# Mutations in a minibinder against a transthyretin/hydroxyisourate hydrolase domain

The target is a transthyretin/hydroxyisourate hydrolase domain-containing protein from Rhodobacterales.

Target sequence: MVSITSHILNGTDGTHAMNIPVRLVELKSQKLLVSGKTDGGGRLSLEIRSEDIYSSMACELVFSLKEYWKLKEITGGIAEIALRFSVFQEERSYHLPVIINPHSYSTWISS

Starting binder sequence: NRREAMEALVASIAKNIVRNEKDLEILYRKASDFKEFIAESMGGYSDELAELFMSLFERLIKEKEQ

Modelled complex:
Amino acid sequence: MVSITSHILNGTDGTHAMNIPVRLVELKSQKLLVSGKTDGGGRLSLEIRSEDIYSSMACELVFSLKEYWKLKEITGGIAEIALRFSVFQEERSYHLPVIINPHSYSTWISS
Amino acid sequence: NRREAMEALVASIAKNIVRNEKDLEILYRKASDFKEFIAESMGGYSDELAELFMSLFERLIKEKEQ
Repeated sequence: MVSITSHILNGTDGTHAMNIPVRLVELKSQKLLVSGKTDGGGRLSLEIRSEDIYSSMACELVFSLKEYWKLKEITGGIAEIALRFSVFQEERSYHLPVIINPHSYSTWISS
Repeated sequence: NRREAMEALVASIAKNIVRNEKDLEILYRKASDFKEFIAESMGGYSDELAELFMSLFERLIKEKEQ
């Protein structure tokens, strides 16, 4: 099993971004590997079976923000964030945090 | 560099929290939540960044109450 985690914080008001749909897609095939949504603390945890992974597999973690901004009554906010990264067989976990604002975001791969 | 970028981000969040909230209890709850975010997400600088955040947060609250 390989763990893909994130934590989403709203950088404007300091709250956790809950109920954000997130999906992990393999880029070569466009296959949906796994999906979920952030919990009440803004945390996401996805797991991929080892048999579904090959070394240097290019993936995309996609955050859908349209409904989140709609509930906040914000028009024109960033609708989607797509983070591309590679999975390697020797690495068992990846943490991709995001701070979101209506018209900008910050992200980094946690080391 | 990476540390400087994270320090700037942390400072920005402290300012946004204090600017956009008047209730002291809610302010400290948001600060606590962000400290957890720092610990989980900001790597080997997390202790230093949490200290920077709380120092700036407390200073901004005192300035706001004056």

All structures and binding changes described here are computational predictions, not experimental observations.

## Met6Phe/Ile13Val

Met6Phe/Ile13Val is predicted to strengthen binding relative to the starting design. Both positions lie in the binder's first helix. Phe6 rests against target Trp108, as methionine does, while Val13 exchanges isoleucine's packing against target Gly11 for light contact with target Leu9, Gly11 and Ile99. An aromatic ring may suit the flat tryptophan surface better, although the two mutations are not tested separately. This design becomes the template, the best design so far, on which subsequent mutations are made.

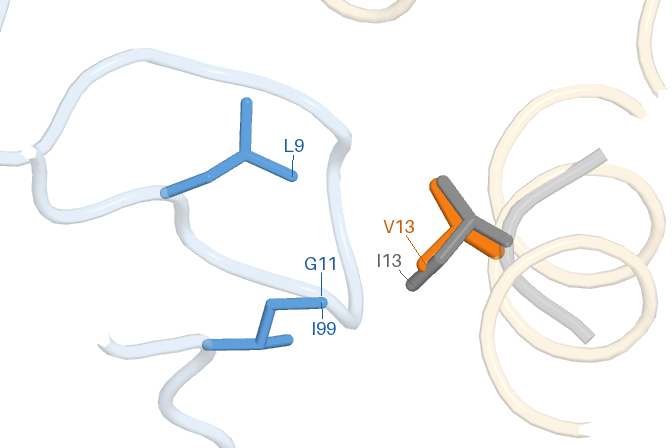
Ile13Val is shown with target Leu9, Gly11 and Ile99, with the old side chain in gray, the new one in orange and target residues in blue. Throughout, dashed lines are the polar contacts of just the one model drawn; a bond that most other predictions lack is treated as absent in the text.

## Asn16His

The Asn16His design scores below the template and is set aside. At this first-helix position, both asparagine and histidine hydrogen-bond to the backbone of target Gly11 and lie against target Thr12. The contacts therefore do not explain the decline.

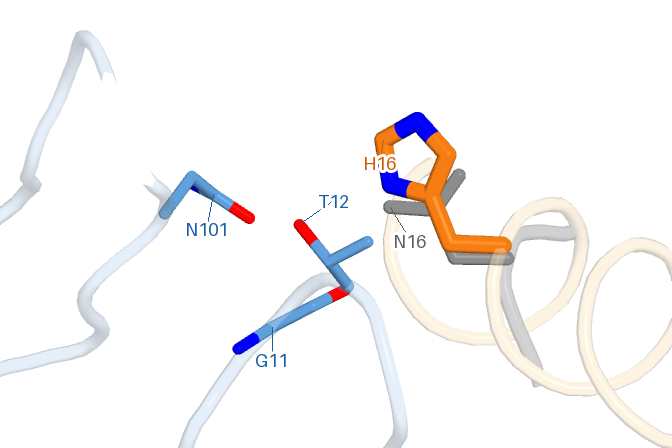
Asn16His is shown with target Gly11, Thr12 and Asn101.

## Asn20Thr

Asn20Thr is predicted to weaken binding greatly. In the template, Asn20 of the first helix hydrogen-bonds to the backbone of Thr12 in a target loop. The mutant cannot be placed reliably on the target, so its contacts are unknown. Threonine branches close to the backbone and may fit this helical site poorly, apart from any effect on the hydrogen bond. The template keeps Asn20.

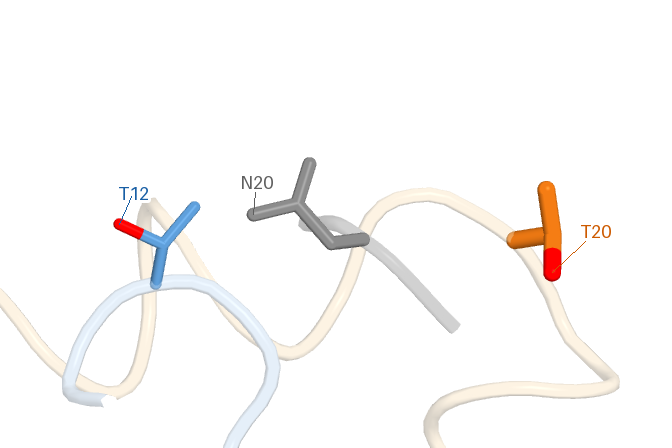
Asn20Thr is overlaid on the template's pose beside target Thr12.

## Phe37Leu

The predicted effect of Phe37Leu is strongly negative. From the binder's second helix, Phe37 spans target His7, Leu9, Pro97, Ile99 and Trp108, whereas leucine reaches only His7, Ile99 and Trp108. Elsewhere, binder Lys30 gains contact with target Gly14, and binder Asp33 gains a hydrogen bond to target His16, but these do not compensate. The broad ring probably fills this largely nonpolar patch more completely than leucine can, and Phe37 is retained.

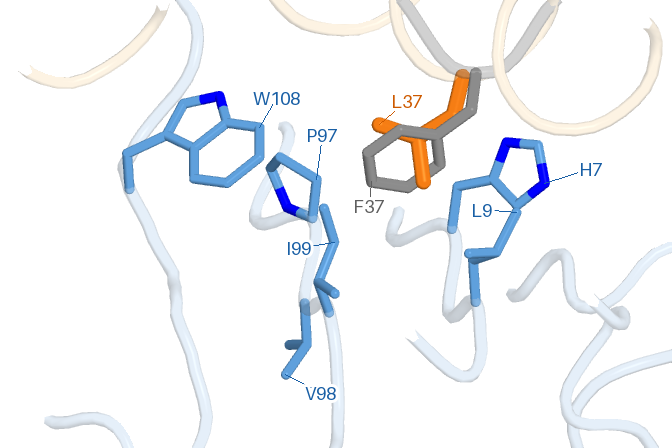
Phe37Leu is shown among target His7, Leu9, Pro97, Val98, Ile99 and Trp108.

## Lys30Thr/Met42Gln

Lys30Thr/Met42Gln scores far below the template and is discarded. In the template's second helix, Lys30 lies against target Asp13 and hydrogen-bonds to its backbone, while Met42 contacts target Trp108. No dependable bound arrangement emerges for the mutant. Threonine may be too short to reach the loop, and glutamine too polar for the tryptophan surface, but either or both could be responsible.

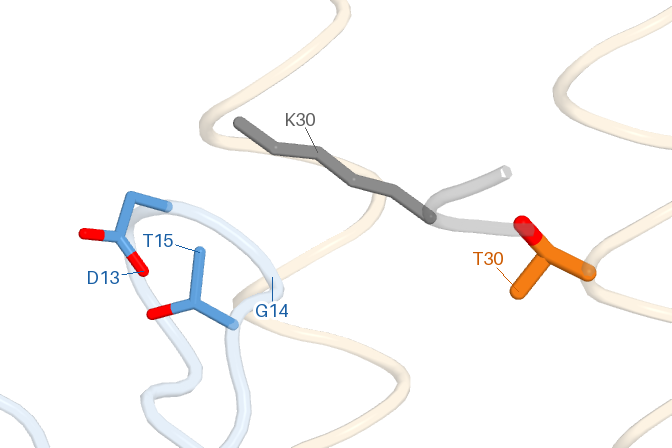
Lys30Thr is superimposed on the template's pose with target Asp13, Gly14 and Thr15.

## Leu9Trp/Glu40Tyr

With Leu9Trp/Glu40Tyr, the design is predicted to bind much more weakly. Binder Leu9, in the first helix, sits against target Ser106 and Trp108. Binder Glu40, in the second, hydrogen-bonds to target His7 and forms a salt bridge with target Arg43. The mutant's position on the target is uncertain. Crowding by the larger rings and loss of the negative charge are both plausible causes, and neither mutation is kept.

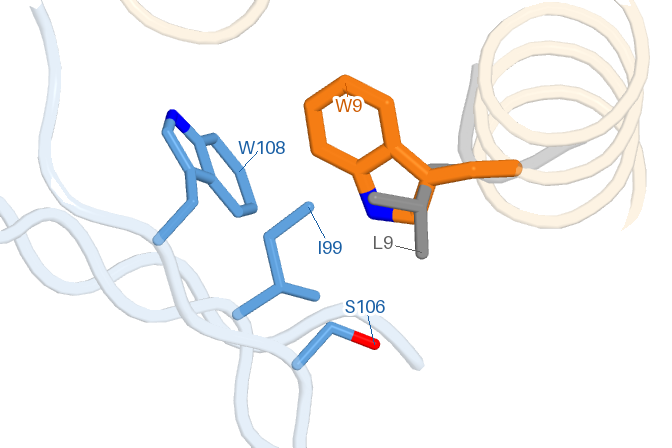
Leu9Trp is overlaid on the template's pose with target Ile99, Ser106 and Trp108.

## Phe6Val/Phe37Gln

Phe6Val/Phe37Gln has a large negative predicted effect. It removes the binder rings that meet target Trp108, one of which, Phe37, also covers target His7, Leu9, Pro97 and Ile99. The resulting complex is too uncertain to assign contacts. A small valine and a polar glutamine probably replace this nonpolar surface poorly, though their separate shares are unknown. The template is unchanged.

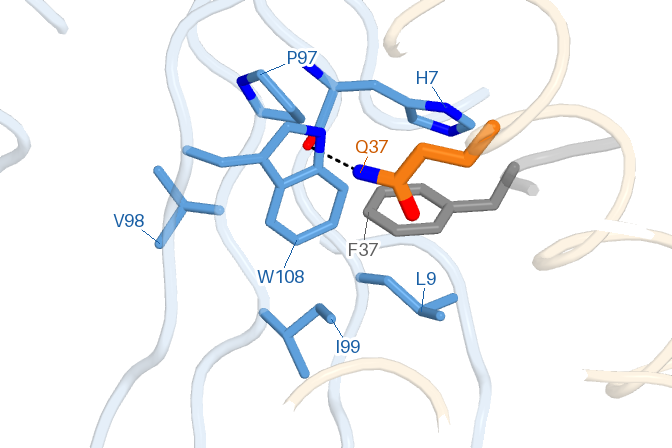
Phe37Gln is shown with target His7, Leu9, Pro97, Val98, Ile99 and Trp108.

## Asp33Ile

The Asp33Ile design is predicted to bind more tightly than the template. Position 33, in the second helix, lies against target His16 both before and after the mutation. The gain may come from the character of that contact: isoleucine offers the histidine ring a nonpolar surface and avoids the cost of partly burying a charge. This design becomes the template, carrying Phe6, Val13 and Ile33 forward.

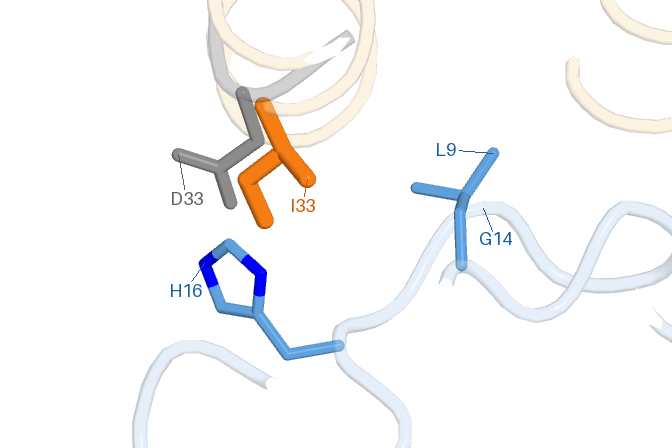
Asp33Ile is shown with target Leu9, Gly14 and His16.

## Ile33Lys/Glu40Asp

Ile33Lys/Glu40Asp is predicted to weaken binding and is not adopted. Binder Lys33 still meets target His16 and adds a backbone hydrogen bond with it. Binder Asp40 preserves the hydrogen bond to target His7 and the salt bridge with Arg43, adding packing against His7 and a backbone hydrogen bond to target His95. Binder Val13 also settles against target Leu9. These added contacts do not account for the decline, which might reflect the return of a charge to position 33.

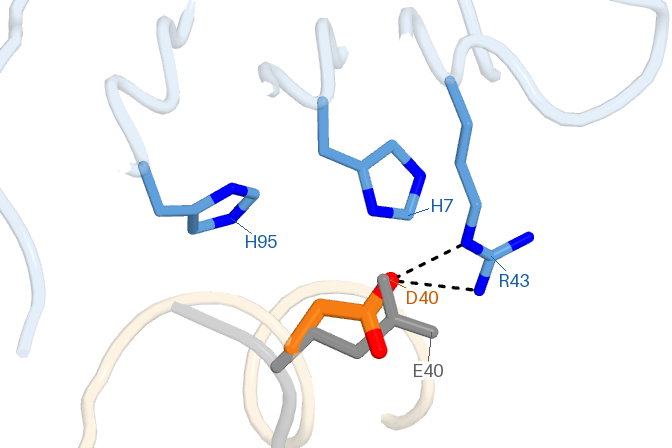
Glu40Asp is shown with target His7, Arg43 and His95.

## Glu36Leu

Glu36Leu leaves predicted binding about the same. Glu36, in the binder's second helix, forms a salt bridge with target Arg43, which leucine only grazes. This ion pair appears to contribute little on balance, perhaps because binder Glu40 also pairs with that arginine. The template keeps Glu36.

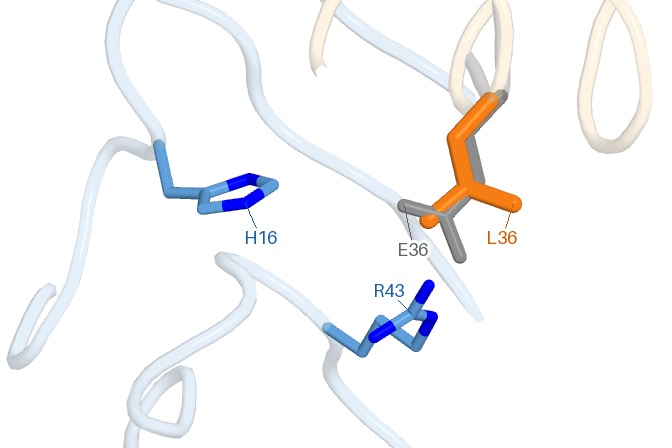
Glu36Leu is shown with target His16 and Arg43.

## Met42Ala

Met42Ala scores far below the template. Methionine lies against target Trp108, whereas alanine makes no persistent contact with the target. Neighboring binder Ser41 gains packing against the tryptophan without making up the difference. Because this mutation stands alone, it suggests that a long nonpolar side chain at position 42 is a major part of the interface. Met42 stays.

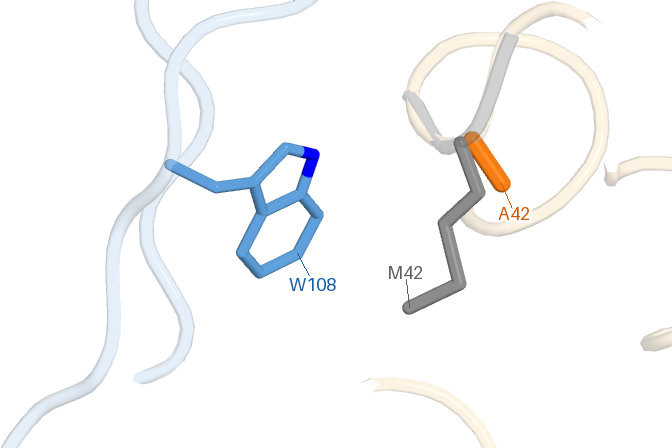
Met42Ala is shown beside target Trp108.

## Phe6Gln

The predicted effect of Phe6Gln is negative. Glutamine only brushes target Trp108, against which phenylalanine packs. Binder Phe37 also loses contact with target Pro97, and binder Ser41 loses its backbone hydrogen bond to target Ser110 while gaining a hydrogen bond to target His95. A flexible polar side chain seems a poorer partner for the tryptophan than an aromatic ring, and the template retains Phe6.

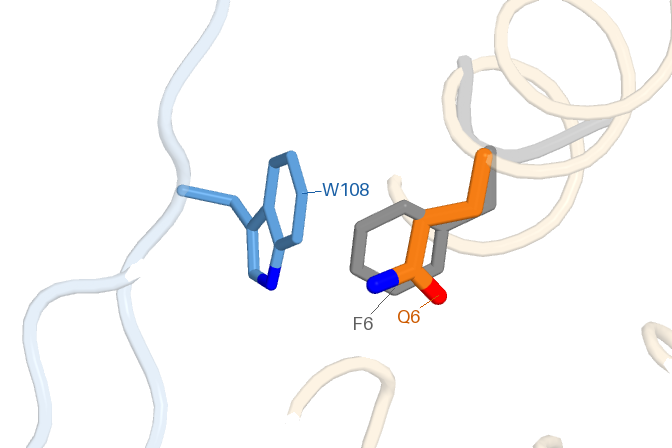
Phe6Gln is shown beside target Trp108.

## Glu40Trp

Glu40Trp is predicted to weaken binding sharply and is rejected. It removes the carboxylate that hydrogen-bonds to target His7 and pairs with target Arg43, and the binder no longer has a well-defined placement. A bulky, uncharged ring probably suits this polar site badly. That reading also fits Leu9Trp/Glu40Tyr, although neither design separates size from charge.

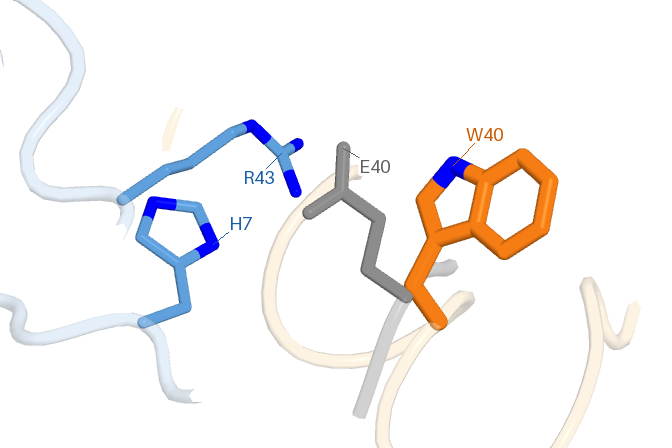
Glu40Trp is shown with target His7 and Arg43.

## Lys30Arg/Ser41Asn

Lys30Arg/Ser41Asn scores above the template. Both positions are in the second helix. Arg30 keeps lysine's packing and backbone-directed hydrogen bond at target Asp13 and extends along target Gly14 and Thr15. Asn41 keeps serine's contact with target Pro97 and its backbone hydrogen bond to target Trp108, but loses the one to Ser110. It now lies against target His7 and hydrogen-bonds to both His7 and His95, while binder Phe37 loses contact with Pro97.

Wider coverage of the loop by arginine and an amide bridging the histidines could each help, but their effects are not isolated. Both mutations enter the template.

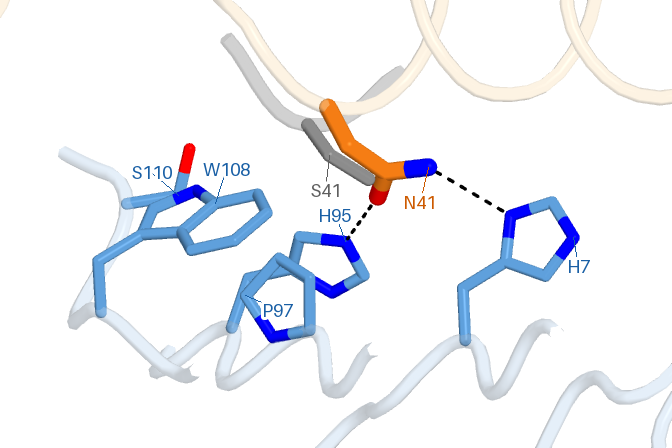
Ser41Asn is shown with target His7, His95, Pro97, Trp108 and Ser110.

## Phe37Leu/Asn41Phe

The Phe37Leu/Asn41Phe design is predicted to bind far more weakly and is dropped. It shrinks the side chain covering target His7, Leu9, Ile99 and Trp108 and removes the amide linking target His7 and His95. No reliable complex is obtained. Phe37Leu alone is already very unfavorable in an earlier template, so a ring at position 41 evidently fails to rescue it, but that ring's own effect is unknown.

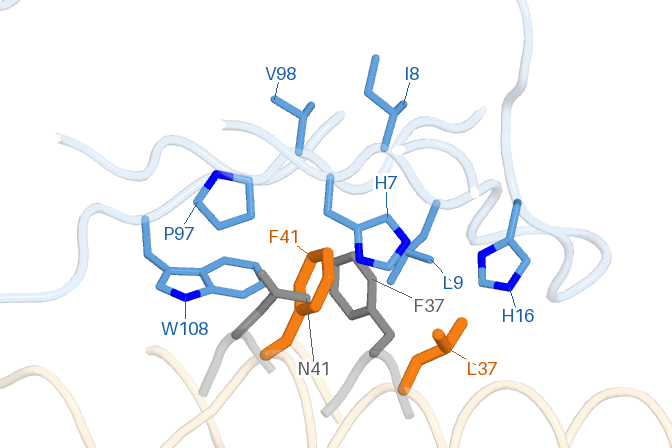
Asn41Phe and Phe37Leu are shown with target His7, Ile8, Leu9, His16, Pro97, Val98 and Trp108.

## Glu7Ala/Glu25Asp

Glu7Ala/Glu25Asp scores about level with the template. Binder positions 7 and 25, in the first and second helices respectively, make no lasting contact with the target before or after mutation, which is consistent with the neutral result. Neither change is carried forward.

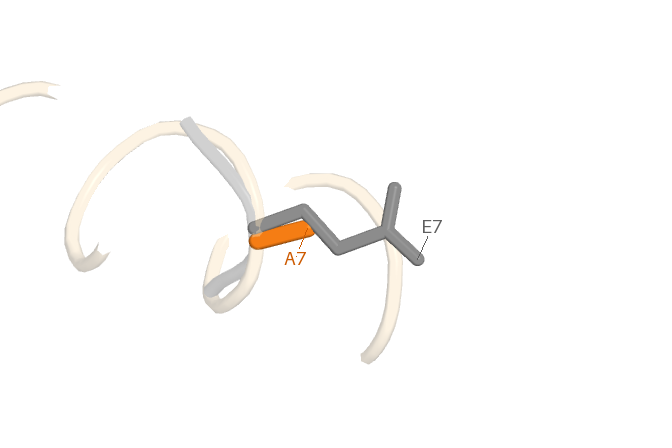
Glu7Ala is shown with no target residue near enough to be drawn.

## Asn20Ser/Glu40Asp

The predicted effect of Asn20Ser/Glu40Asp is roughly neutral, and the template stands. Ser20 contacts target Asp13 in place of asparagine's hydrogen bond to the Thr12 backbone. Binder Arg30 loses its hydrogen bond to the Asp13 backbone and its contact with target Gly14. Binder Asp40 keeps the salt bridge with target Arg43 but not the hydrogen bond to His7.

Unless the mutations offset each other, these hydrogen bonds appear dispensable. The Asn20Thr penalty may thus owe more to threonine's shape than to a missing bond.

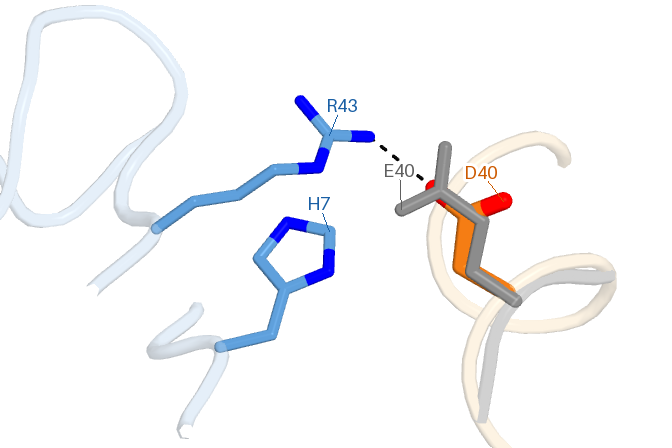
Glu40Asp is shown with target His7 and Arg43.

## Arg2Met/Glu40Asp

Arg2Met/Glu40Asp makes little difference to predicted binding and is not kept. Arg2, early in the first helix, hydrogen-bonds to the backbone of target Ile109, whereas methionine has no stable target contact. Binder Asp40 again pairs with target Arg43 and rests against His7 without glutamate's hydrogen bond. The repeated tolerance of aspartate points to Lys33 as the likelier liability in Ile33Lys/Glu40Asp, although the templates differ.

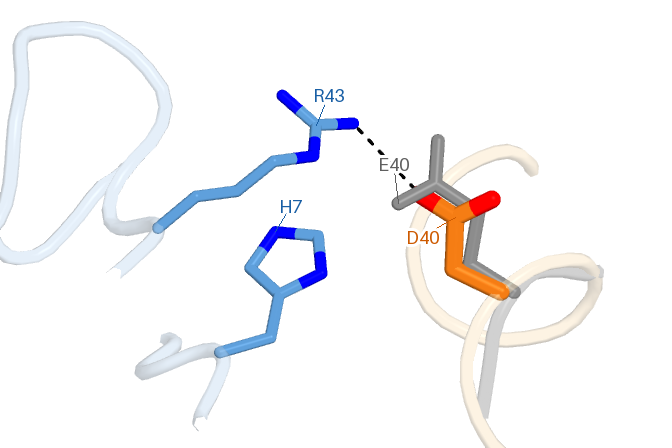
Glu40Asp is drawn beside target His7 and Arg43.

## Ala5Phe/Asn20Ser

The Ala5Phe/Asn20Ser design is predicted to bind about as tightly as the template. In the first helix, Phe5 reaches target Trp108, where alanine makes no consistent contact. Ser20 again trades the bond to target Thr12 for contact with Asp13, and binder Arg30 again loses its Asp13 hydrogen bond and Gly14 contact. The extra ring may add little, or its benefit may be offset at the loop. Neither mutation is adopted.

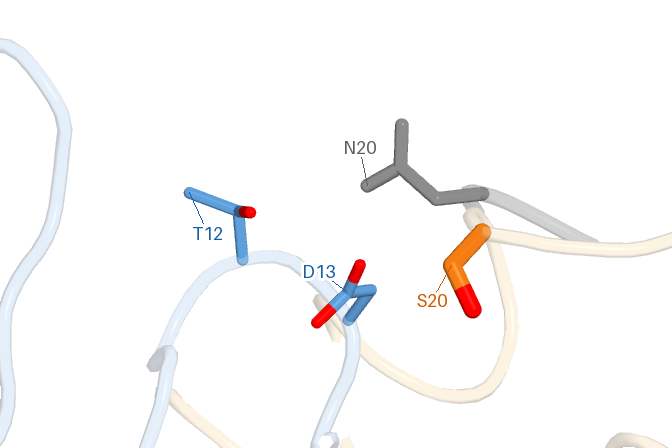
Asn20Ser is shown with target Thr12 and Asp13.

## Met6Phe/Ile13Val/Lys30Arg/Asp33Ile/Ser41Asn

The best design overall combines Met6Phe/Ile13Val, Asp33Ile and Lys30Arg/Ser41Asn. It is predicted to bind far more tightly than the starting design, and its interface is modelled with confidence.

Final binder sequence: NRREAFEALVASVAKNIVRNEKDLEILYRRASIFKEFIAENMGGYSDELAELFMSLFERLIKEKEQ

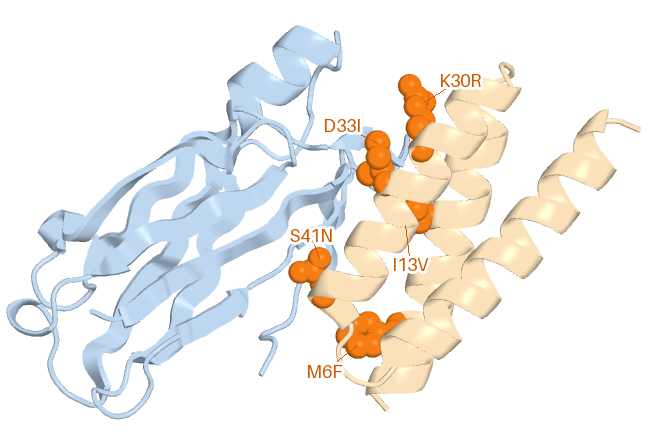
The whole final complex is shown with the target in pale blue, the binder in pale orange and the side chains that differ from the start as orange spheres.

## What the predictions favor

The predictions favor substantial nonpolar side chains around target Trp108 and the adjoining strands. Binder Phe37 and Met42 have the clearest support, since shrinking either alone carries a large penalty, and phenylalanine is preferred to glutamine at position 6. Against target His16, nonpolar Ile33 is preferred to aspartate.

Beside this patch, the favored chemistry is polar: an acid at binder position 40, either glutamate or aspartate, facing target Arg43. Binder Asn41, at target His7 and His95, and Arg30, along the target loop at Asp13, are favored as a pair. In the first helix, asparagine is preferred to histidine at position 16, while position 20 appears to accept asparagine or serine. Binder positions 2, 5, 7, 25 and 36 seem tolerant of the substitutions tried.

The predictions argue against smaller or more polar side chains at the binder's main contacts with Trp108, a bulky aromatic residue at position 40, threonine at position 20 and, more tentatively, a charge at position 33.